Designing a small helical binder for a Cullin-2-like protein

This site on a Cullin-2-like protein is a helical surface rich in leucine, isoleucine and aromatic side chains, with a few polar and charged groups among them. The chemical problem is to cover the oily parts closely without leaving polar atoms cut off from both water and a bonding partner. All structures and binding effects described here are computed, and none is measured.

Target sequence: MSLKPRVVDFDETWNKLLTTIKAVVMLDYVERATWNDRFSDIYALCVAYPEPLGERLYMETKFFLENHVRHLHKTVLDSEEKVLVMYYRNWDEYSKGAEYMDCLYRYLNTQFIKKNKLTEADLQYGYGGVDMSEPLMEIGELALDMWRRLMIEPLQAALIRMLLCEIKK

Starting binder, a miniprotein of 74 residues: MKILVARASAALLQTMSDPKLTLKYVDVFINYTQAVEGDPKNSDEERLTGKEMKKKWKRIKVRAEAKDAEERRN

Modelled complex:
């Protein structure tokens, strides 16, 4: 394996990743070769030159997940008489997709755990490089955090009320 | 509708972050799934779903009790 620096076009690589992760979270078929190429693309971004692009990849993935969960939330709100059905279908799909995304992002997850631990150790000396306004999470955990913040928090009271009403029937 | 209620409630409480809110409602749903399991008027599918969700709800309750106890210590 060569130790040569890797120059990577982030926008081009991200556009390919975005297409694939949309399919993954919707549980659409992804060919094994495509999956392997995206796995390699994540690696390439993490080791990119002149600077690693893992933080940028994380933030773009977070933005994607936020927008996806906001969309799913809207579909639940728009379903009227089928709110419980849409909630459960979306949860079943999203939770499975999150597991697949966590697997695809294995290299980023491993590197962010290392960087996060070093950043925490470095905080007393003023080291920078990663925005510490929110905790960094493995992608599967991040996906579930987005679900809690953007789906559960706004809907839990209504969902509980609907469930209790159905139980009384 | 009984299958949907059992599945949706388990999905909701499994994903809630507040253990006190979970514990407020978990017994209502355990009792419901137990009733679904035990009612001979329900189909075999409904009774099996009730049994499976009851087990899931009991695990959710144990987790929420542990998380609530941990939060009180901190």
């Amino acid at each position: 394996m060569s130790l040569k620096p890797r120059v990577v076009d982030f926008d081009e690589t991200w556009n390919k990743l975005l297409t694939t992760i949309k399919a993954v979270v919707m549980l659409d078929y992804v060919e094994r070769a495509t999956w392997n190429d995206r796995f390699s693309d994540i690696y390439a971004l993490c080791v990119a030159y002149p600077e690693p692009l893992g933080e940028r990849l994380y933030m773009e993935t977070k933005f994607f997940l936020e927008n996806h969960v906001r969309h799913l939330h809207k579909t639940v709100l728009d379903s009227e008489e089928k709110v419980l059905v849409m909630y459960y279908r979306n949860w079943d799909e999203y939770s499975k997709g999150a597991e697949y995304m966590d697997c695809l992002y294995r290299y980023l997850n491993t590197q962010f755990i290392k960087k996060n631990k070093l950043t925490e150790a470095d905080l007393q000396y003023g080291y920078g490089g990663v925005d510490m306004s929110e905790p960094l999470m493995e992608i599967g955990e991040l996906a579930l955090d987005m679900w809690r913040r953007l789906m559960i928090e706004p809907l839990q009271a209504a969902l509980i009320r609907m469930l209790l009403c159905e139980i009384k029937k | 509708m009984k299958i949907l209620v059992a599945r949706a409630s388990a999905a909701l409480l499994q994903t809630m972050s507040d253990p006190k809110l979970t514990l407020k409602y978990v017994d209502v749903f355990i009792n419901y799934t137990q009733a679904v399991e035990g009612d001979p008027k329900n189909s075999d599918e409904e009774r099996l779903t009730g049994k499976e969700m009851k087990k899931k709800w009991k695990r959710i309750k144990v987790r929420a009790e542990a998380k609530d106890a941990e939060e009180r210590r901190n």

Each design is made from the reference, meaning the best design so far, and compared with it. Replacements are always in the binder, and residues numbered 84 or higher always belong to the target.

Design 1 is Ala8→Asp/Met16→Asp. Ala8, in the binder's first helix, grazes the target's Tyr87, Tyr88 and Leu163, while Met16, in the following loop, rests against Ile160. Does predicted binding improve on the reference?

Result: No, it declines sharply. The variant has no reliable placement on the target. Carboxylates are costly to bury beside hydrophobic groups, which may be the trouble at either position.

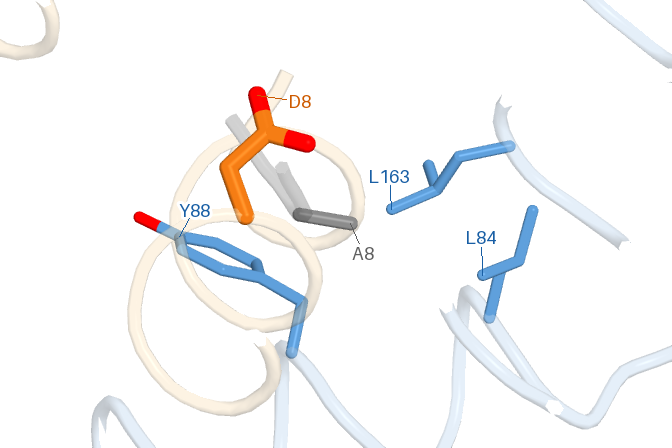
Ala8→Asp, overlaid on the earlier design's pose near target Leu84, Tyr88 and Leu163, with the old side chain gray, the new one orange and target residues blue. In every panel, a dashed line is a polar contact in that particular model; the text goes by what most predictions agree on, which may be fewer bonds.

Design 2 is Met1→Tyr/Tyr25→Trp. Met1, at the binder's tip, touches the target's Glu166, and Tyr25, in the second helix, lies against Ile160 and Leu164. Does the variant gain or lose predicted affinity?

Result: It loses a great deal. The model cannot settle on a bound arrangement. Both side chains grow, so crowding is possible, but this pair alone cannot assign the blame.

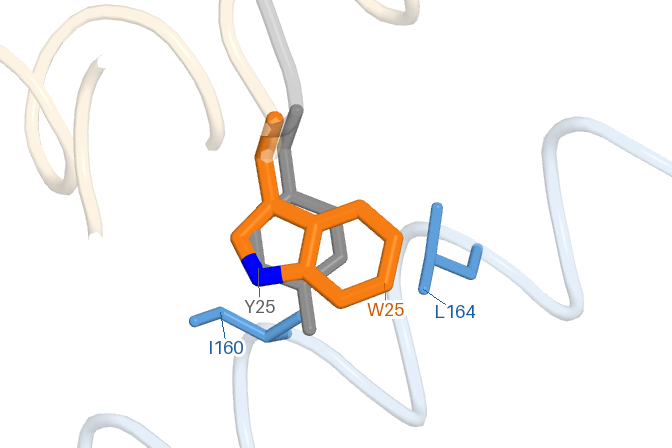
Tyr25→Trp beside target Ile160 and Leu164.

Design 3 is Tyr25→Trp alone, at the position covering the target's Ile160 and Leu164. In which direction, if any, does predicted binding move?

Result: Downward. Tryptophan reaches both partners, but the binder's Ala11 loses contact with Tyr88, so the larger ring may nudge the binder out of position. The milder decline suggests that Met1→Tyr adds to the damage in design 2.

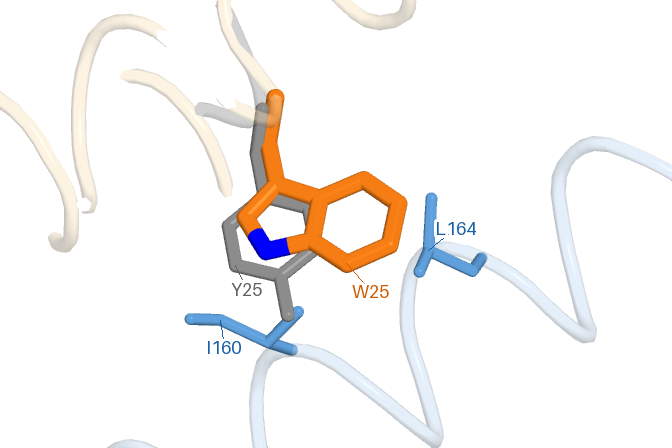
The single replacement Tyr25→Trp, with target Ile160 and Leu164.

Design 4 is Val5→Phe. Val5, in the first helix, sits against the target's Glu166 and Ile167. How does the replacement alter modelled recognition?

Result: Recognition worsens greatly. No dependable bound position emerges, probably because a phenyl ring needs more room than this spot offers.

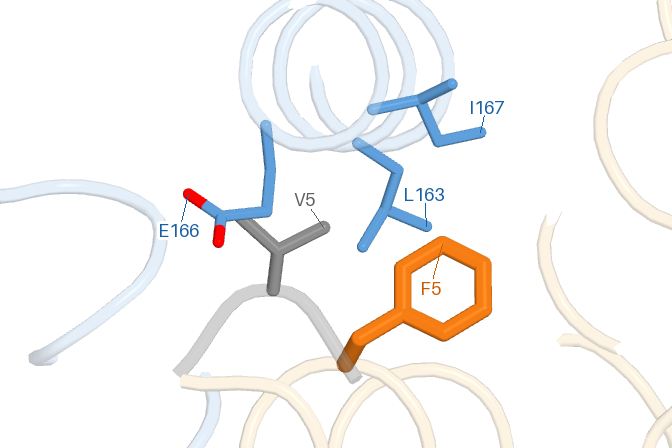
Val5→Phe near target Leu163, Glu166 and Ile167.

Design 5 is Leu4→Glu/Val5→Leu. In the first helix, Leu4 covers the target's Leu84 and Val85, and Val5 meets Glu166 and Ile167. True or false: the variant and the reference are predicted to bind about equally?

Result: False; the variant is predicted to bind worse. Leu5 keeps valine's partners, but Glu4 leaves Leu84 and Val85 for Tyr88. The binder also loses its Met1–Glu166 and Leu12–Gln156 contacts, and the backbone hydrogen bond between its Thr15 and Arg148. Putting a charge in place of a hydrophobic contact is a plausible cause, though Leu5 may contribute.

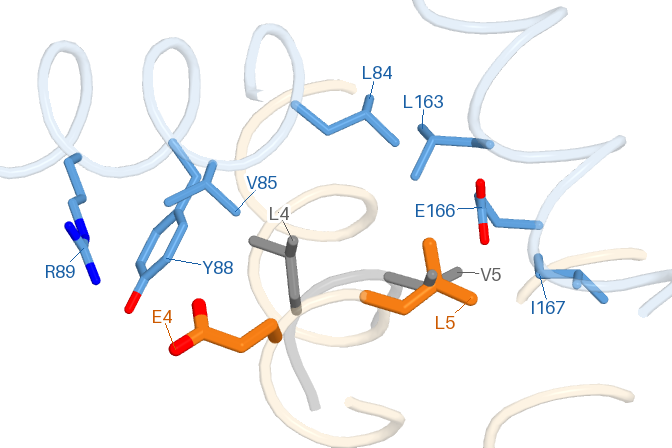
Leu4→Glu/Val5→Leu among target Leu84, Val85, Tyr88, Glu166 and Ile167.

Design 6 is Ala11→Ser/Thr15→Asn, both in the first helix. Ala11 touches the target's Tyr88 and Trp91. Thr15 meets Trp91, Trp147 and Ile152 and makes the backbone hydrogen bond with Arg148. Is predicted binding better than that of the reference?

Result: Yes, it improves, and this design becomes the reference. Ser11 lies against Tyr87 and Trp91 and hydrogen-bonds to both. Asn15 keeps threonine's packing partners without the Arg148 bond, and the binder's Leu4 now also reaches Tyr88. Tyrosine and tryptophan carry polar groups that a small hydroxyl can satisfy, which may help, but the gain belongs to the two replacements together.

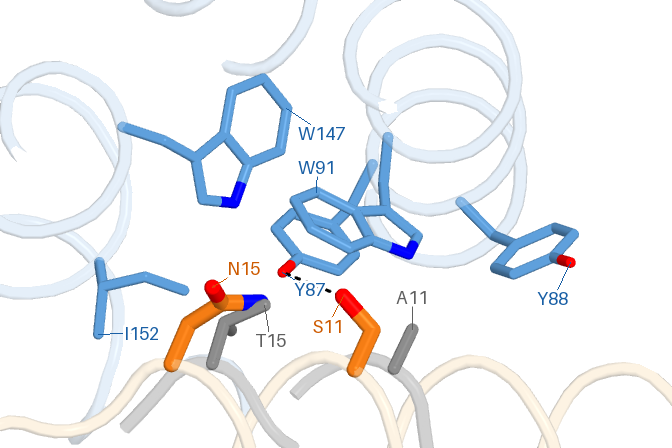
Ala11→Ser/Thr15→Asn with target Tyr87, Tyr88, Trp91, Trp147 and Ile152.

Design 7 is Ala69→Glu. Ala69 lies in the third helix and has no lasting contact with the target. Is predicted affinity gained or lost?

Result: Neither; it stays about the same, and the replacement is not kept. Glu69 also stays clear of the target, so its charge presumably matters little.

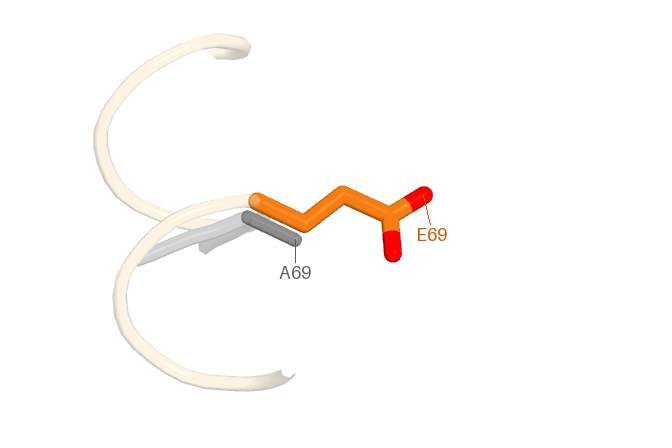
Ala69→Glu, with no target residue close enough to draw.

Design 8 is Tyr25→Asn/Phe29→Tyr, both in the second helix. Tyr25 covers the target's Ile160 and Leu164, and Phe29 covers Leu163, Leu164 and Ile167. Which way, if at all, does predicted binding shift?

Result: Steeply downward. Asn25 retains Ile160, and Tyr29 retains Leu163 and Ile167, but both lose Leu164. Each replacement makes the surface facing this oily patch more polar, a likely mismatch.

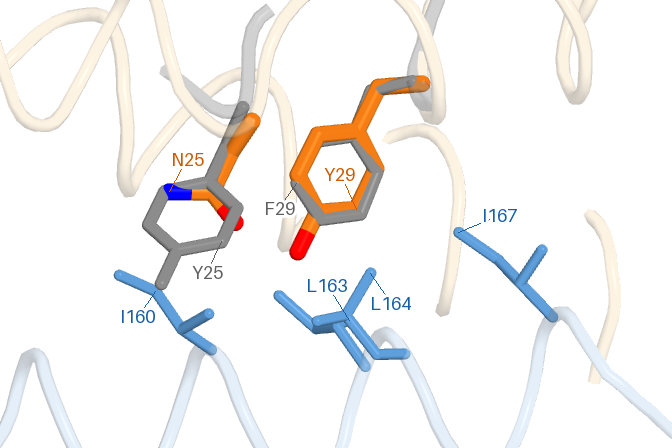
Tyr25→Asn/Phe29→Tyr facing target Ile160, Leu163, Leu164 and Ile167.

Design 9 is Arg7→Trp. Arg7, in the first helix, lies along the target's Tyr88. What happens to modelled recognition?

Result: It becomes much worse. Trp7 still touches Tyr88, but the binder's Val5 loses Ile167. A flexible, positively charged side chain may suit the tyrosine ring better than a rigid indole does, although the contacts only partly explain so large a drop.

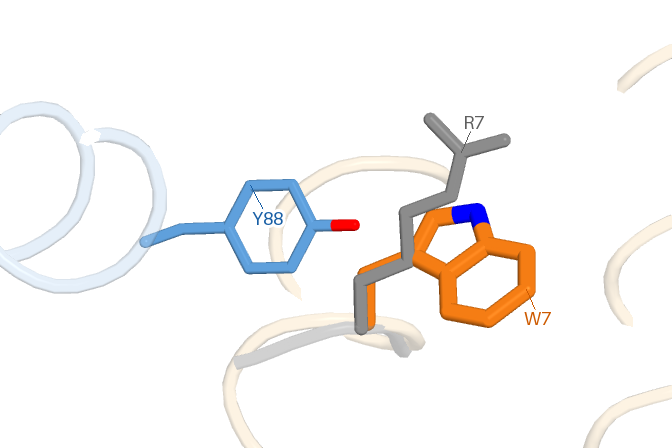
Arg7→Trp next to target Tyr88.

Design 10 is Pro40→Glu/Arg59→Lys. Pro40 is in a loop and Arg59 in the third helix, and neither touches the target consistently. The claim is that predicted binding matches the reference. True or false?

Result: False; the variant is predicted to bind better and becomes the reference. Neither new residue engages the target, so contacts do not explain the gain. An effect on the binder's own fold is possible.

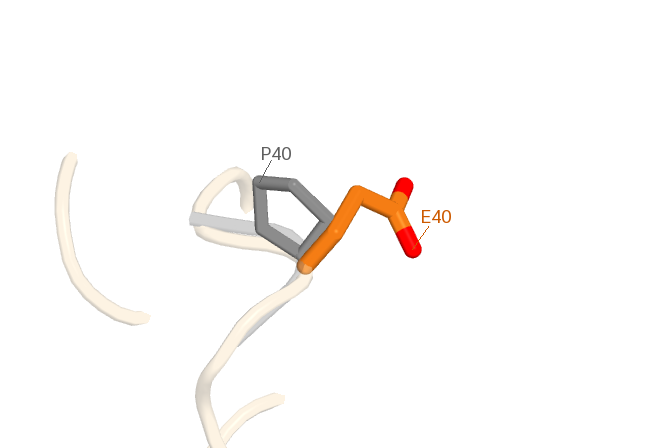
Pro40→Glu, with no target residue within drawing range.

Design 11 is Val5→Thr/Arg63→Trp. Val5 now touches the target's Leu163, Glu166 and Ile167, while Arg63, in the third helix, has no regular partner on the target. Does predicted binding improve?

Result: No, it falls a long way. Thr5 keeps only Glu166, and Trp63 stays off the interface. The binder's Leu4 loses Leu84 and its Ser9 loses Leu163, though its Leu21 picks up Gln156. Threonine is shaped like valine but has a hydroxyl in place of a methyl, which points to polarity as the problem without excluding an effect of Trp63.

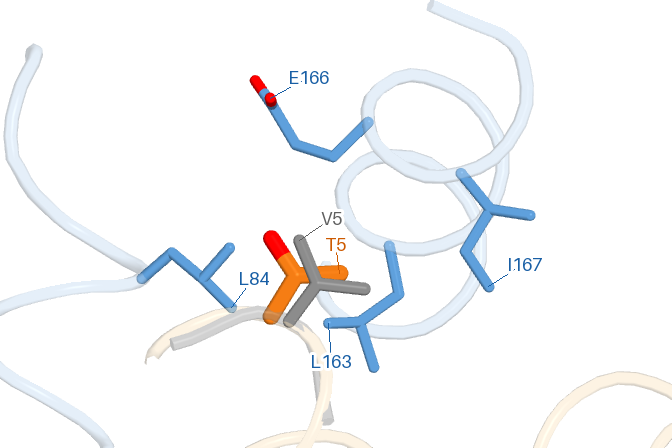
Val5→Thr near target Leu84, Leu163, Glu166 and Ile167.

Design 12 is Val5→Ile/Ser11→Ala. Val5 meets the target's Leu163, Glu166 and Ile167. In the current reference, Ser11 touches Tyr87 and Trp91 and hydrogen-bonds to Tyr87. Does the variant gain or lose predicted affinity?

Result: Neither; it is roughly unchanged, and the reference stands. Ile5 keeps Glu166 and Ile167. Ala11 touches Tyr88 and Trp91 and makes a backbone hydrogen bond with Tyr87. Both conservative replacements seem tolerated, unless their effects cancel, so the serine hydroxyl may not be essential.

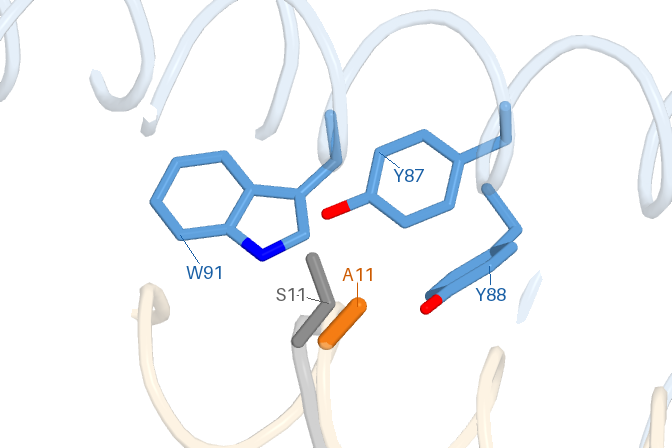
Ser11→Ala beside target Tyr87, Tyr88 and Trp91.

Design 13 is Phe29→Tyr alone. Phe29 spans the target's Leu163, Leu164 and Ile167. What is the direction of any change in predicted binding?

Result: Downward, by a wide margin. Tyr29 again loses Leu164. The binder's Ser9 loses Leu163 and its Leu21 loses Ile160, while its Ser17 gains Arg148. The added hydroxyl probably finds neither room nor a bonding partner among these aliphatic side chains, and it could account for much of the decline in design 8.

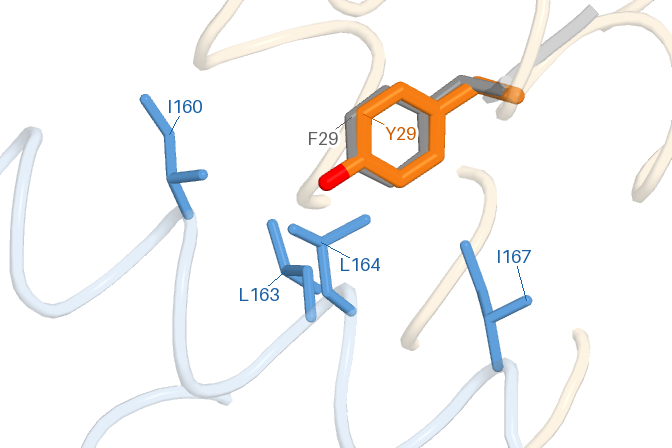
Phe29→Tyr with target Ile160, Leu163, Leu164 and Ile167.

Design 14 is Leu12→Met/Tyr25→Val. Leu12, in the first helix, nestles among the target's Ile152, Gln156, Leu159 and Ile160, and Tyr25 covers Ile160 and Leu164. How is modelled recognition affected?

Result: It worsens. Met12 keeps only Gln156 and Leu159, and Val25 just brushes its two partners. Both replacements remain hydrophobic, so the likely issue is shape: methionine lacks leucine's branch, and valine lacks tyrosine's reach. Their separate shares are unknown.

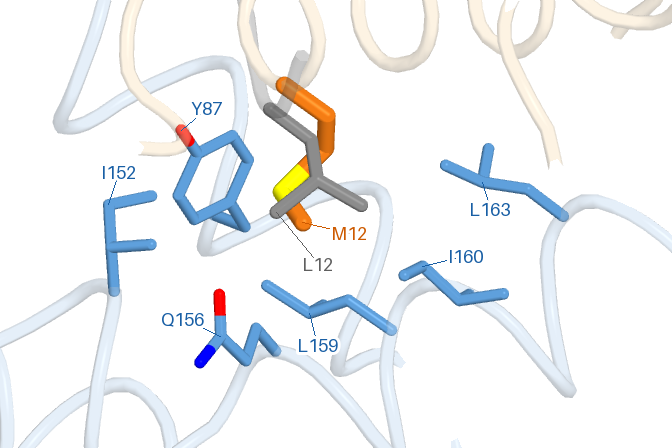
Leu12→Met near target Ile152, Gln156, Leu159 and Ile160.

Design 15 is Leu4→His/Ser9→Tyr, both in the first helix. Leu4 contacts the target's Leu84, Val85 and Tyr88, and Ser9 contacts Leu163. True or false: predicted binding stays about level with the reference?

Result: False; it is far worse. His4 merely skims Tyr88, Tyr9 still meets Leu163, and the binder's Met1 loses Glu166. As in design 5, a more polar residue at position 4 gives up Leu84 and Val85, a likely cost. The bulk of Tyr9 may add to it.

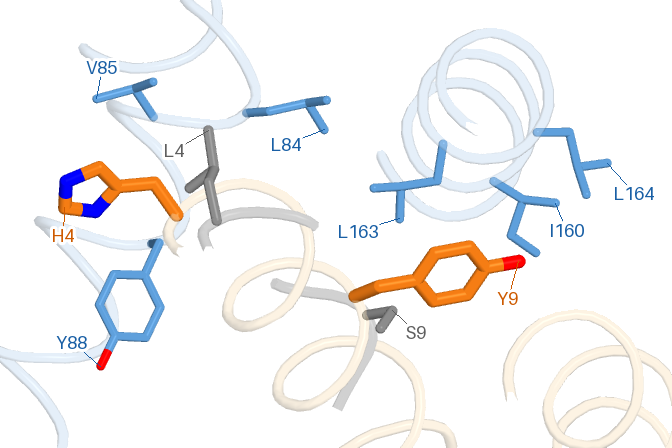
Leu4→His/Ser9→Tyr with target Leu84, Val85, Tyr88 and Leu163.

Design 16 is Trp57→Leu. Trp57, in the third helix, makes no persistent contact with the target. Does predicted binding improve on the reference?

Result: Yes, it improves, and the replacement is kept. Leu57 is also off the interface, but the binder's Ala8 gains Leu84 and its Ser11 gains Tyr88, while its Ser9 loses Leu163. Repacking within the binder may adjust how the first helix sits, although the contacts do not establish this.

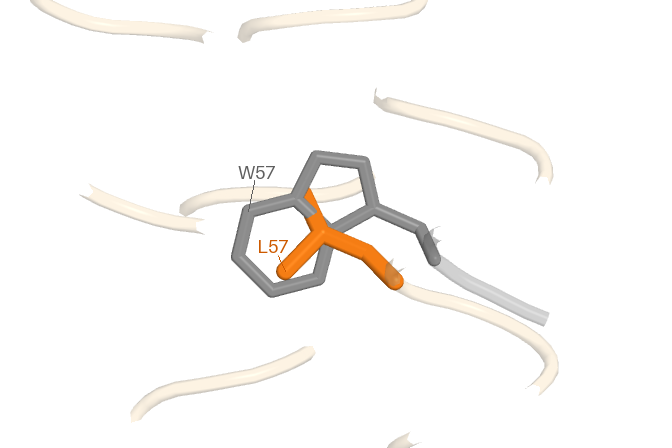
Trp57→Leu, with no target residue near enough to show.

Design 16 is the best overall, carrying Ala11→Ser/Thr15→Asn/Pro40→Glu/Trp57→Leu/Arg59→Lys. It is predicted to bind far better than the starting design, and its interface is modelled with confidence.

Final sequence: MKILVARASASLLQNMSDPKLTLKYVDVFINYTQAVEGDEKNSDEERLTGKEMKKKLKKIKVRAEAKDAEERRN

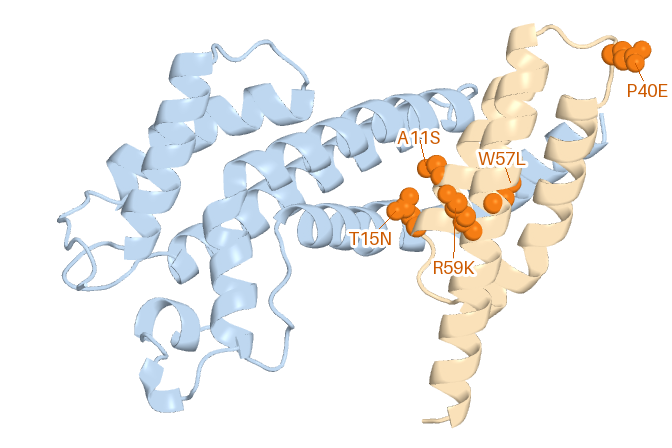
The final complex, with the target pale blue, the binder pale orange and the side chains that differ from the start as orange spheres.

For this target, the predictions favor closely fitted hydrophobic side chains on the binder's first two helices. On the first, these are Leu4 against the target's Leu84, Val85 and Tyr88, Ala8 against Leu84, Leu12 among Ile152, Gln156, Leu159 and Ile160, and valine or perhaps isoleucine at position 5 against Glu166 and Ile167. On the second, Tyr25 and Phe29 cover the target's Ile160, Leu163, Leu164 and Ile167, flanked by the binder's Leu21 and Tyr32, which go untested.

Near the target's aromatic residues, the predictions favor the binder's Arg7 beside Tyr88, a small serine or alanine at position 11 by Tyr87 and Trp91, and Asn15, introduced together with Ser11, against Trp91, Trp147 and Ile152. Changes away from the interface can also improve predicted binding.

The clearest replacements to avoid, each unfavorable on its own in the predictions, are phenylalanine at binder position 5, tryptophan at 7 or 25, and tyrosine at 29. Paired replacements argue less firmly against polar or charged groups at 4, 5, 8 and 16, larger rings at 1 and 9, methionine at 12, and short side chains at 25.